Biochemist: A helical tyrosine stands out at this site on our target, the LuxR-type helix-turn-helix domain of the transcriptional regulator FixJ from Azorhizobium caulinodans.

The target sequence is: VGKRIAGLSQRERQVLECLVNGLANKTIAYDLGISPRTVEVYRANVMTKMKAASLPELVRMALLAG

The starting design, an 85-residue minibinder, is: MNPLERSAARLLRQADRLLREFKRLAAREEGTEDGPDLEEIVRSAARRSERFKRRAAEPGGATAEEVRAAQELKNSLETMIRALQ

Folding the sequences together gives this model.
Amino acid sequence: VGKRIAGLSQRERQVLECLVNGLANKTIAYDLGISPRTVEVYRANVMTKMKAASLPELVRMALLAG
Amino acid sequence: MNPLERSAARLLRQADRLLREFKRLAAREEGTEDGPDLEEIVRSAARRSERFKRRAAEPGGATAEEVRAAQELKNSLETMIRALQ
Repeated sequence: VGKRIAGLSQRERQVLECLVNGLANKTIAYDLGISPRTVEVYRANVMTKMKAASLPELVRMALLAG
Repeated sequence: MNPLERSAARLLRQADRLLREFKRLAAREEGTEDGPDLEEIVRSAARRSERFKRRAAEPGGATAEEVRAAQELKNSLETMIRALQ
């Protein structure tokens, strides 16, 4: 899990942190200065890189690593 | 060719098609605030597709794990395409 996190870009790690903290796509979009649709694209990309099948699984993986 | 090799080949073709479509949609956002972020995501997806191709070309490289990873990449590309449409 830690190696997969290391493979994320800085932007992807920002998105992951926001998801772990329970922020909605709209809030994440505002914080990063991008559209909510692009946040959704980031979520899909991060989930694939982390080999997570669902958002709850992704969050659990991130919490256990950290 | 065994079933895992057939599945891997099919998924590679599907992912290539989806990656081209994703690139096309992301290119429409060039010059917008989203452009640089989408360009980076496109490059990331492309690198993962190429890694899968290389692994699948190795003897015994079409494992169940690699087929699952290819399926996940395909699903991710479909989700990203829907988000940009």

Structural biologist: The binder meets that site mainly with its second and third helices. Every structure and binding outcome here is computed, not measured.

Biochemist: The first step pairs Asp37Gln in helix 2 with Ala83Leu in helix 3. Asp37 forms a salt bridge with target Arg11 and a hydrogen bond with that tyrosine, Tyr42, while Ala83 rests on target Glu40. Is binding tighter or looser?

Structural biologist: Much looser, by prediction, with no reliable placement on the target. Losing the salt bridge may contribute, but either replacement could be responsible.

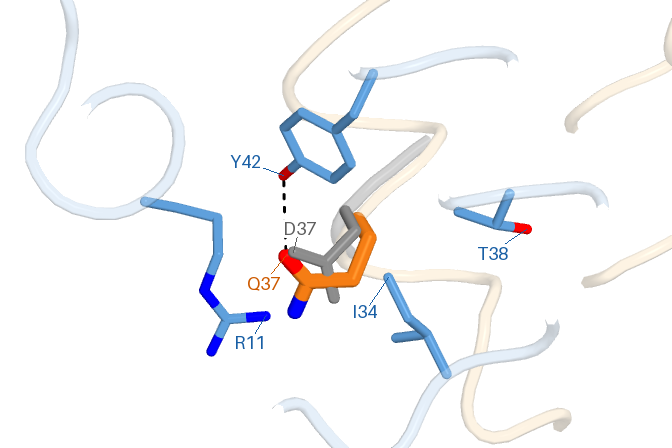
Asp37Gln near target Arg11 and Tyr42, with the old side chain gray, the new one orange and target residues blue. Each close-up shows one of several predicted models, with close polar atoms joined by dashes; only those that persist from model to model count as bonds in the text.

Biochemist: Asp34, in helix 2, hydrogen-bonds to target Ser35 and Thr38 and lies against Ile34. Sort Asp34Glu: stronger binder, weaker binder or no change?

Structural biologist: A weaker predicted binder. Glutamate keeps the hydrogen bonds but leaves target Ile34, and binder Leu38 and Ser44 lose contacts too. The longer side chain probably fits less snugly.

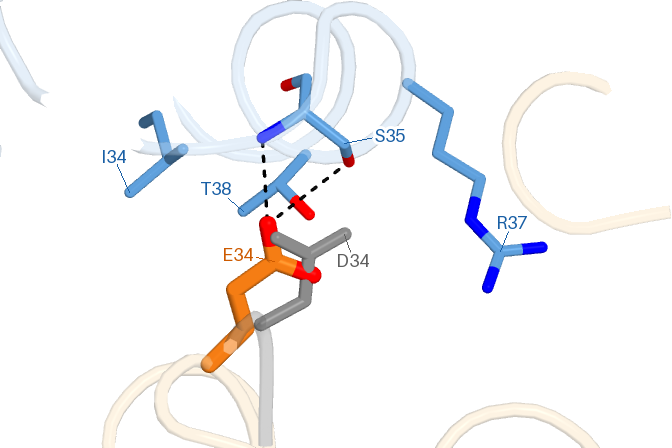
Asp34Glu beside target Ile34, Ser35 and Thr38.

Biochemist: Predict what Asp37Leu does to engagement, given the aspartate's bonds to target Arg11 and Tyr42.

Structural biologist: Probably weaker engagement. Leucine touches target Arg11, Ile34 and Tyr42, and its backbone bonds to Tyr42, but that apparently doesn't repay the lost charge pair.

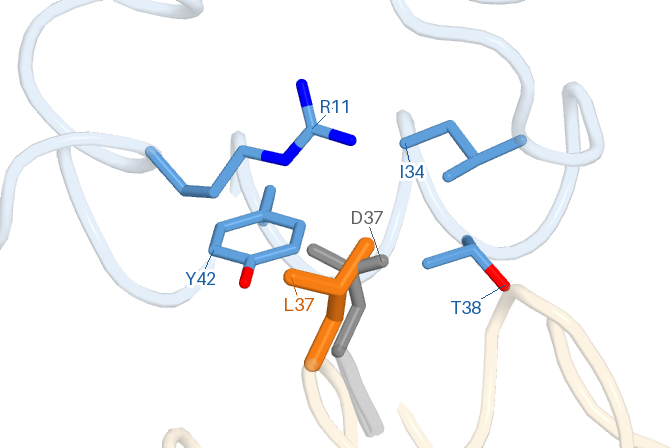
Asp37Leu among target Arg11, Ile34 and Tyr42.

Biochemist: Glu29, in helix 1, has a salt bridge to target Arg37. Does Glu29Trp bind more tightly or more loosely?

Structural biologist: Neither; it is modelled to bind about as well. Tryptophan lies against the same arginine, so aromatic packing may stand in for the bridge. A tie isn't carried forward.

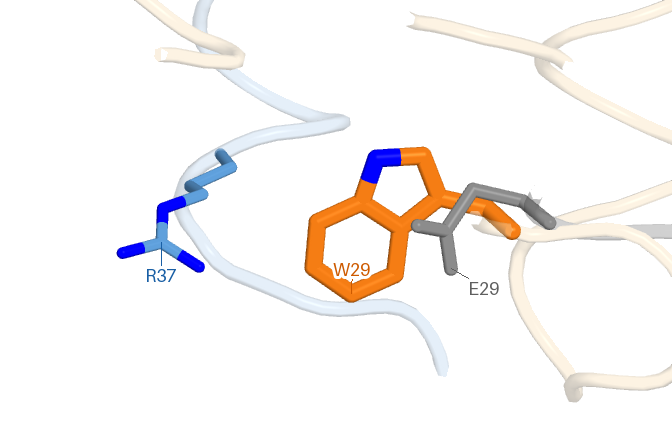
Glu29Trp next to target Arg37.

Biochemist: Where does Asp34Tyr with Leu84Gln fall? Asp34 bonds to target Ser35 and Thr38, and Leu84, in helix 3, covers target Arg37 and Val41.

Structural biologist: A far weaker binder in the prediction, with no convincing bound arrangement. A bulky ring may crowd the aspartate's niche, and glutamine may suit valine poorly, but the effects can't be separated.

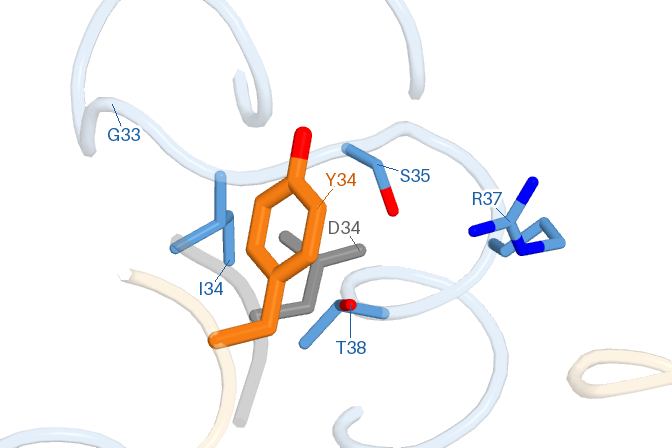
Asp34Tyr with target Ile34, Ser35 and Thr38.

Biochemist: Thr79, in helix 3, touches target Ala44. What should Thr79Val do?

Structural biologist: Probably nothing to predicted engagement. Valine has a similar shape and meets the same alanine, suggesting that the hydroxyl is dispensable.

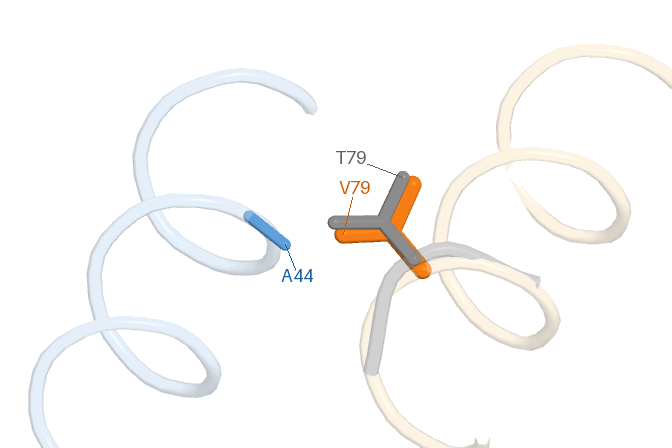
Thr79Val beside target Ala44.

Biochemist: Next comes Asp34Glu with Ala69Arg. Asp34 holds target Ser35 and Thr38, while Ala69, in helix 3, has no lasting contact. Tighter or looser?

Structural biologist: Looser, as computed. Glu34 keeps the hydrogen bonds, but binder Leu38 again leaves target Thr38. Arg69 reaches target Lys51, bringing its positive charge near both that lysine and Arg4. Repulsion is plausible, though Asp34Glu is already costly alone.

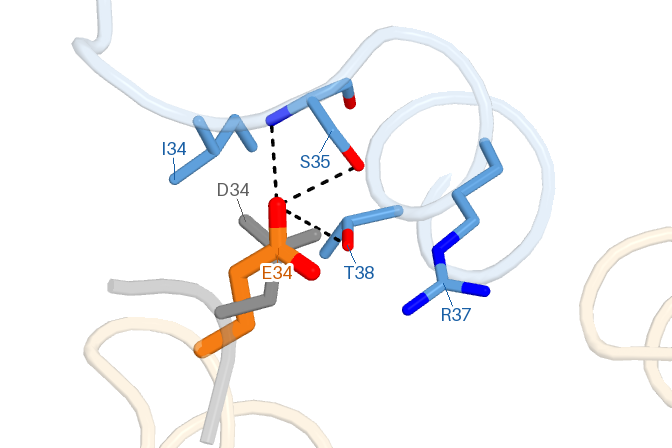
Asp34Glu near target Ser35, Arg37 and Thr38.

Biochemist: Asp34His with Asp37Tyr replaces both aspartates, the partners of target Ser35, Thr38, Arg11 and Tyr42. Stronger, weaker or unchanged?

Structural biologist: Predicted to be far weaker, and the complex is too uncertain to read contacts from. Two rings probably can't reproduce the bonding of two small carboxylates.

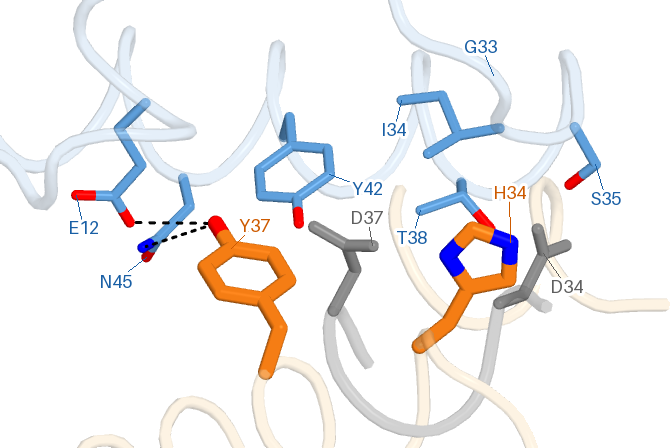
Asp34His and Asp37Tyr with target Ser35, Thr38 and Tyr42.

Biochemist: Predict the consequence of Glu29Phe with Glu33Pro. Glu29 pairs with target Arg37, and Glu33, in the loop before helix 2, only grazes target Gly33 and Ile34.

Structural biologist: Probably no change in engagement. Phenylalanine leans on the arginine as tryptophan does, and proline stays at the fringe. Neither negative charge seems essential.

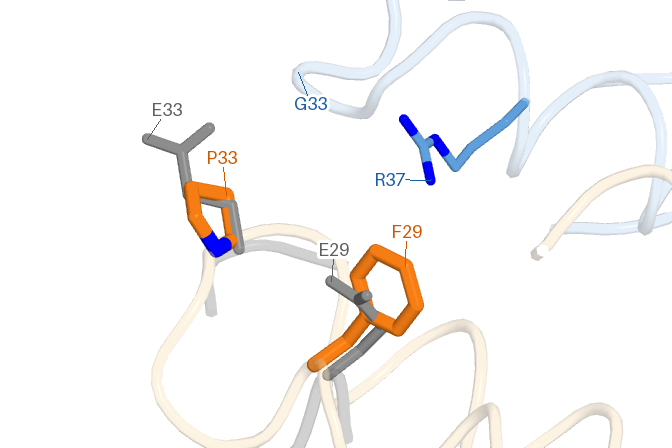
Glu29Phe and Glu33Pro near target Gly33 and Arg37.

Biochemist: Does Asp37Val with Ser76Ala tighten or loosen binding? Asp37 bonds to target Arg11 and Tyr42. Ser76, in helix 3, hydrogen-bonds to target Thr48 and the backbone of Ala44.

Structural biologist: Neither; predicted binding is about the same. Val37 nestles against target Ile34, Thr38 and Tyr42, Ala76 touches target Thr48, and binder Glu40 gains a hydrogen bond to the tyrosine. These may offset the lost bonds, so the salt bridge isn't indispensable in every setting.

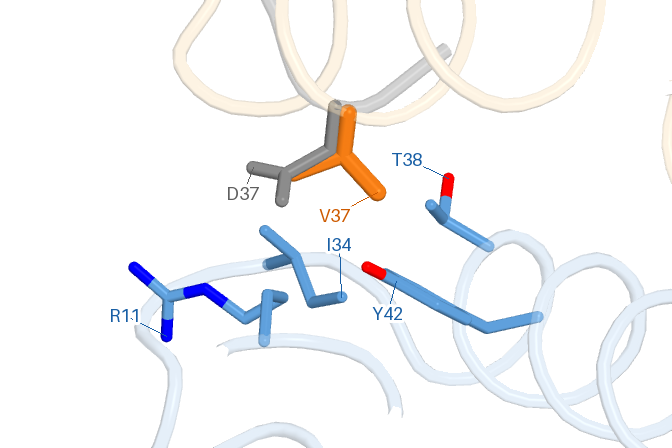
Asp37Val among target Arg11, Ile34, Thr38 and Tyr42.

Biochemist: Arg68, in helix 3, has no consistent partner on the target. Which bin takes Arg68Met?

Structural biologist: No change in modelled binding. Methionine finds no lasting partner either, which probably explains the tie.

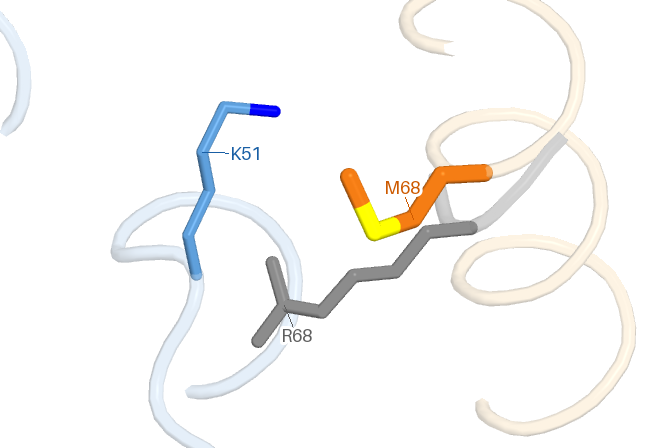
Arg68Met with target Lys51.

Biochemist: Met80, in helix 3, lies across target Val41 and Ala44. What do you expect from Met80Gly?

Structural biologist: I expect about the same engagement. Glycine hardly reaches the valine, and binder Leu38 and Ile41 lose some packing, while binder Arg48 and Glu72 form new interactions with target Thr48. The contacts don't clearly explain why losing a whole side chain is tolerated.

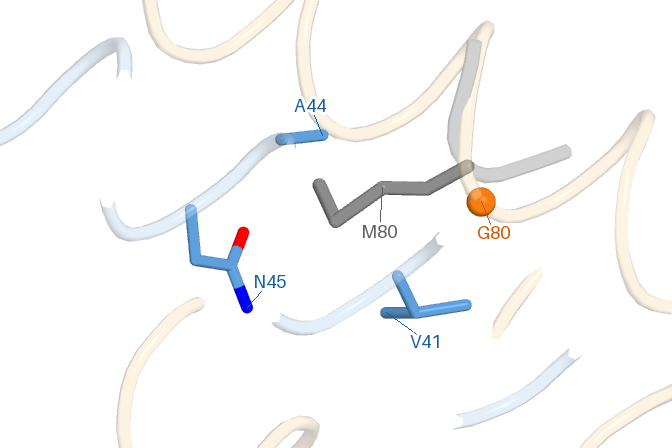
Met80Gly opposite target Val41, Ala44 and Asn45.

Biochemist: Arg48, in helix 2, rests on target Thr48. Does Arg48Tyr bind more tightly or more loosely than the start?

Structural biologist: More tightly, in the prediction. Tyrosine spans target Thr48 and Lys49, and binder Ser44 gains hydrogen bonds to target Glu12 and Asn45. The broader packing may help, as may removing a positive charge near a lysine. This becomes the best design so far, and Tyr48 carries forward.

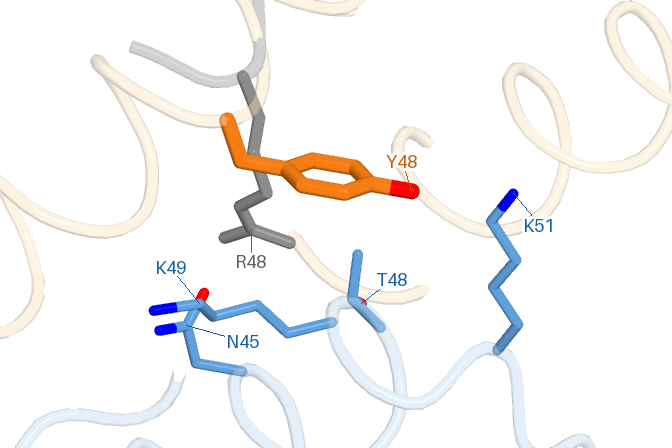
Arg48Tyr beside target Thr48 and Lys49.

Biochemist: On that background, sort Glu29Ser with Ile41Met. Glu29 pairs with target Arg37, and Ile41, in helix 2, sits among target Val41, Tyr42 and Asn45.

Structural biologist: A far weaker predicted binder. Ser29 scarcely reaches the arginine, Met41 loses target Asn45, and binder Ser44 loses its new bonds. Since position 29 can do without its charge, I suspect the unbranched methionine fits poorly, though serine also lacks the packing that the rings supply.

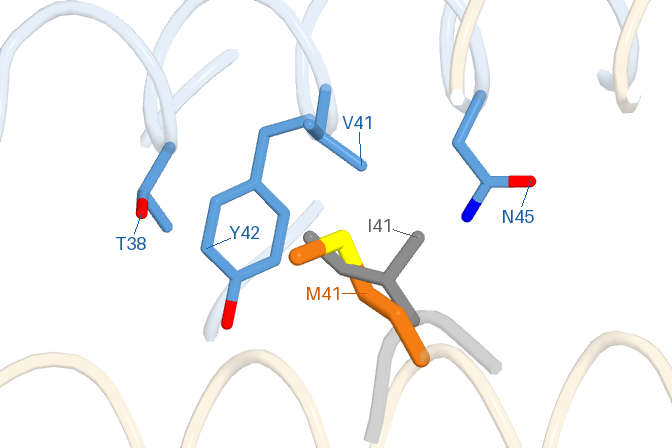
Ile41Met among target Val41, Tyr42 and Asn45.

Biochemist: Predict engagement for Ile41Asp with Met80Asp. Both old residues touch target Val41 and Asn45, with the isoleucine also meeting Tyr42 and the methionine Ala44.

Structural biologist: Probably much weaker engagement; no trustworthy docked structure emerges. Burying two carboxylates against a largely nonpolar patch likely strips them of water without enough in return. Their individual shares are unknown.

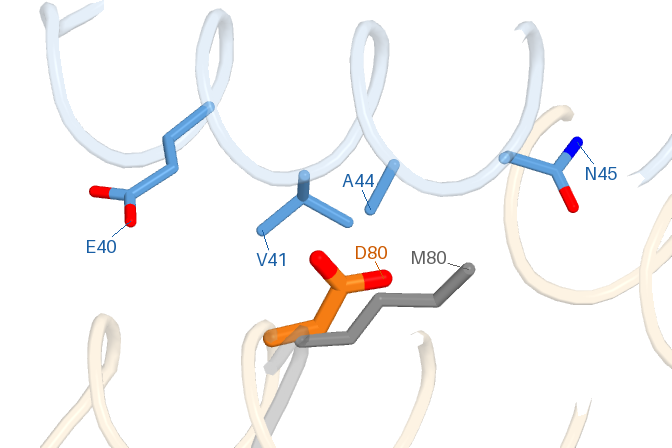
Met80Asp, with the variant laid onto the earlier design's pose, near target Glu40, Val41 and Ala44.

Biochemist: Is Glu29Asp with Ser76Asn tighter or looser? Glu29 bridges to target Arg37, and Ser76 bonds to target Thr48 and the Ala44 backbone.

Structural biologist: Much looser, as modelled. Asp29 keeps the bridge. Asn76 keeps the threonine bond but loses the backbone one, while binder Tyr48 leaves target Lys49 and binder Leu73 leaves target Thr48. Asparagine may be too large where serine and alanine fit, although this step doesn't isolate it.

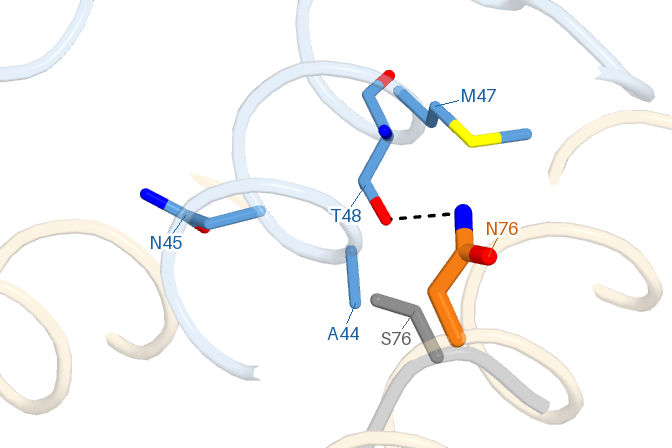
Ser76Asn beside target Ala44 and Thr48.

Biochemist: Tyr48 contacts target Thr48 and Lys49, and Ala83 contacts target Glu40. Is Tyr48Asn with Ala83Gln stronger, weaker or unchanged?

Structural biologist: A stronger binder, by prediction. Asn48 keeps only the lysine contact, Gln83 extends over target Glu40 and Val41, and binder Glu66 gains a salt bridge to target Lys51. Glutamine's reach may help, and position 48 stays uncharged, but neither earns the credit alone. Both enter the best design so far.

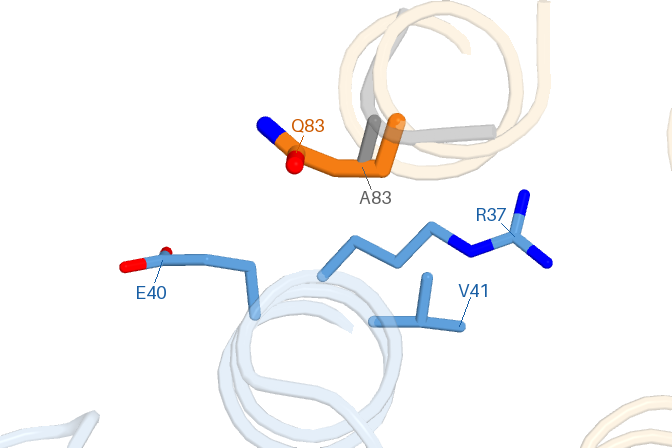
Ala83Gln near target Arg37, Glu40 and Val41.

Biochemist: What follows from adding Glu33Arg and Glu72Ile? Glu33 just brushes target Gly33 and Ile34, and Glu72, in helix 3, skims target Thr48 and Ala53.

Structural biologist: Stronger engagement is predicted. Arg33 settles on target Ile34, and Ile72 fits against the target loop of Lys51, Ala52 and Ala53. Binder Arg68 now bonds to that lysine's backbone and forms a salt bridge with target Glu57. Closer packing at the two edges is a plausible cause, and the replacements carry forward together.

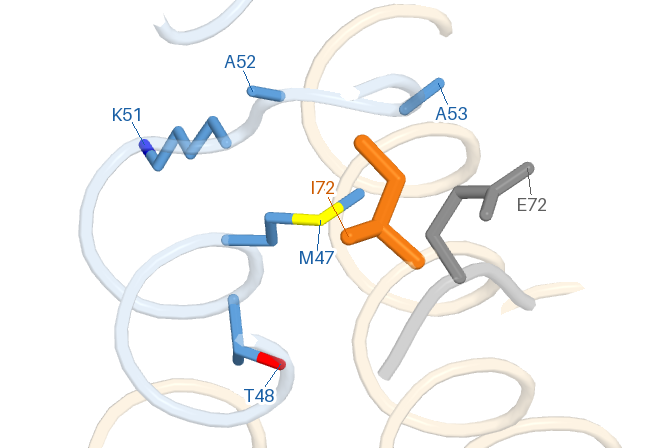
Glu72Ile beside target Lys51, Ala52 and Ala53.

Biochemist: Binder Ile41 still sits among target Val41, Tyr42 and Asn45. Does Ile41Val bind more tightly or more loosely than the best design so far?

Structural biologist: Neither; it is expected to bind about as well. Valine keeps the same partners, and binder Glu40 gains hydrogen bonds to target Ser9 and Tyr42. Branching close to the backbone, which valine shares with isoleucine, may be what matters. Ile41 stays.

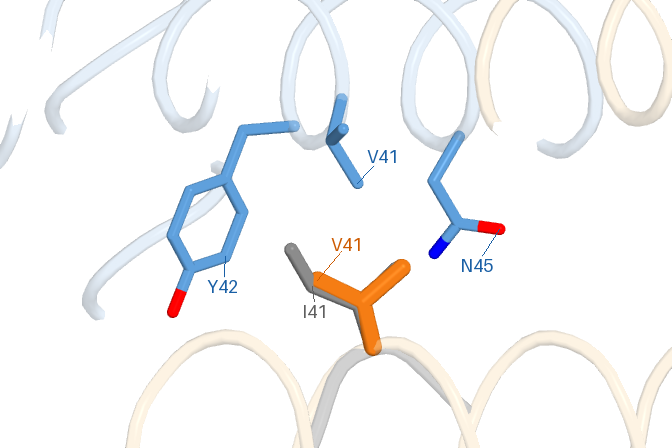
Binder Ile41Val among target Val41, Tyr42 and Asn45.

Biochemist: Which design ranks highest overall?

Structural biologist: The one that differs from the start by Glu33Arg, Arg48Asn, Glu72Ile and Ala83Gln. Its predicted binding is far better than the start's, and its interface is modelled with confidence.

Its sequence is: MNPLERSAARLLRQADRLLREFKRLAAREEGTRDGPDLEEIVRSAARNSERFKRRAAEPGGATAEEVRAAQILKNSLETMIRQLQ

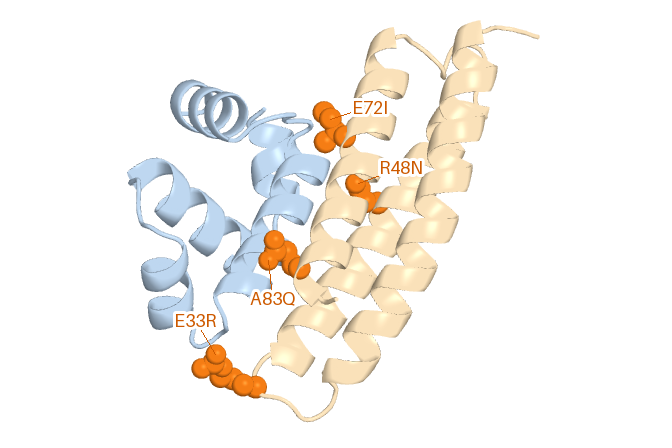
The whole final complex, with the target pale blue, the binder pale orange and side chains that differ from the start as orange spheres.

Biochemist: So what does this target want from a binder?

Structural biologist: The predictions favor a nonpolar core around target Val41, supplied by binder Phe22, Leu38, Ile41, Met80 and Leu84. Binder position 41 takes isoleucine or valine, while Met80 can shrink without evident cost, at least in the starting design.

Beside that core, they favor a short aspartate at binder position 34 to bond with target Ser35 and Thr38. Aspartate at 37 suits target Arg11 and Tyr42, though valine ties when accompanied by Ala76. Position 76 appears to need a small side chain, and position 29 can meet target Arg37 with either glutamate or an aromatic ring.

Toward the edges, they favor an uncharged residue at binder position 48, near target Lys49. Asn48 is supported together with Gln83, which reaches target Glu40 and Val41. Likewise, Arg33 is supported together with Ile72, which offers a nonpolar surface to the target loop around Ala52.

They disfavor lengthening binder Asp34 and putting leucine at 37. On the less direct evidence of paired replacements, they also argue against rings at 34, carboxylates in the core, methionine at 41 and asparagine at 76.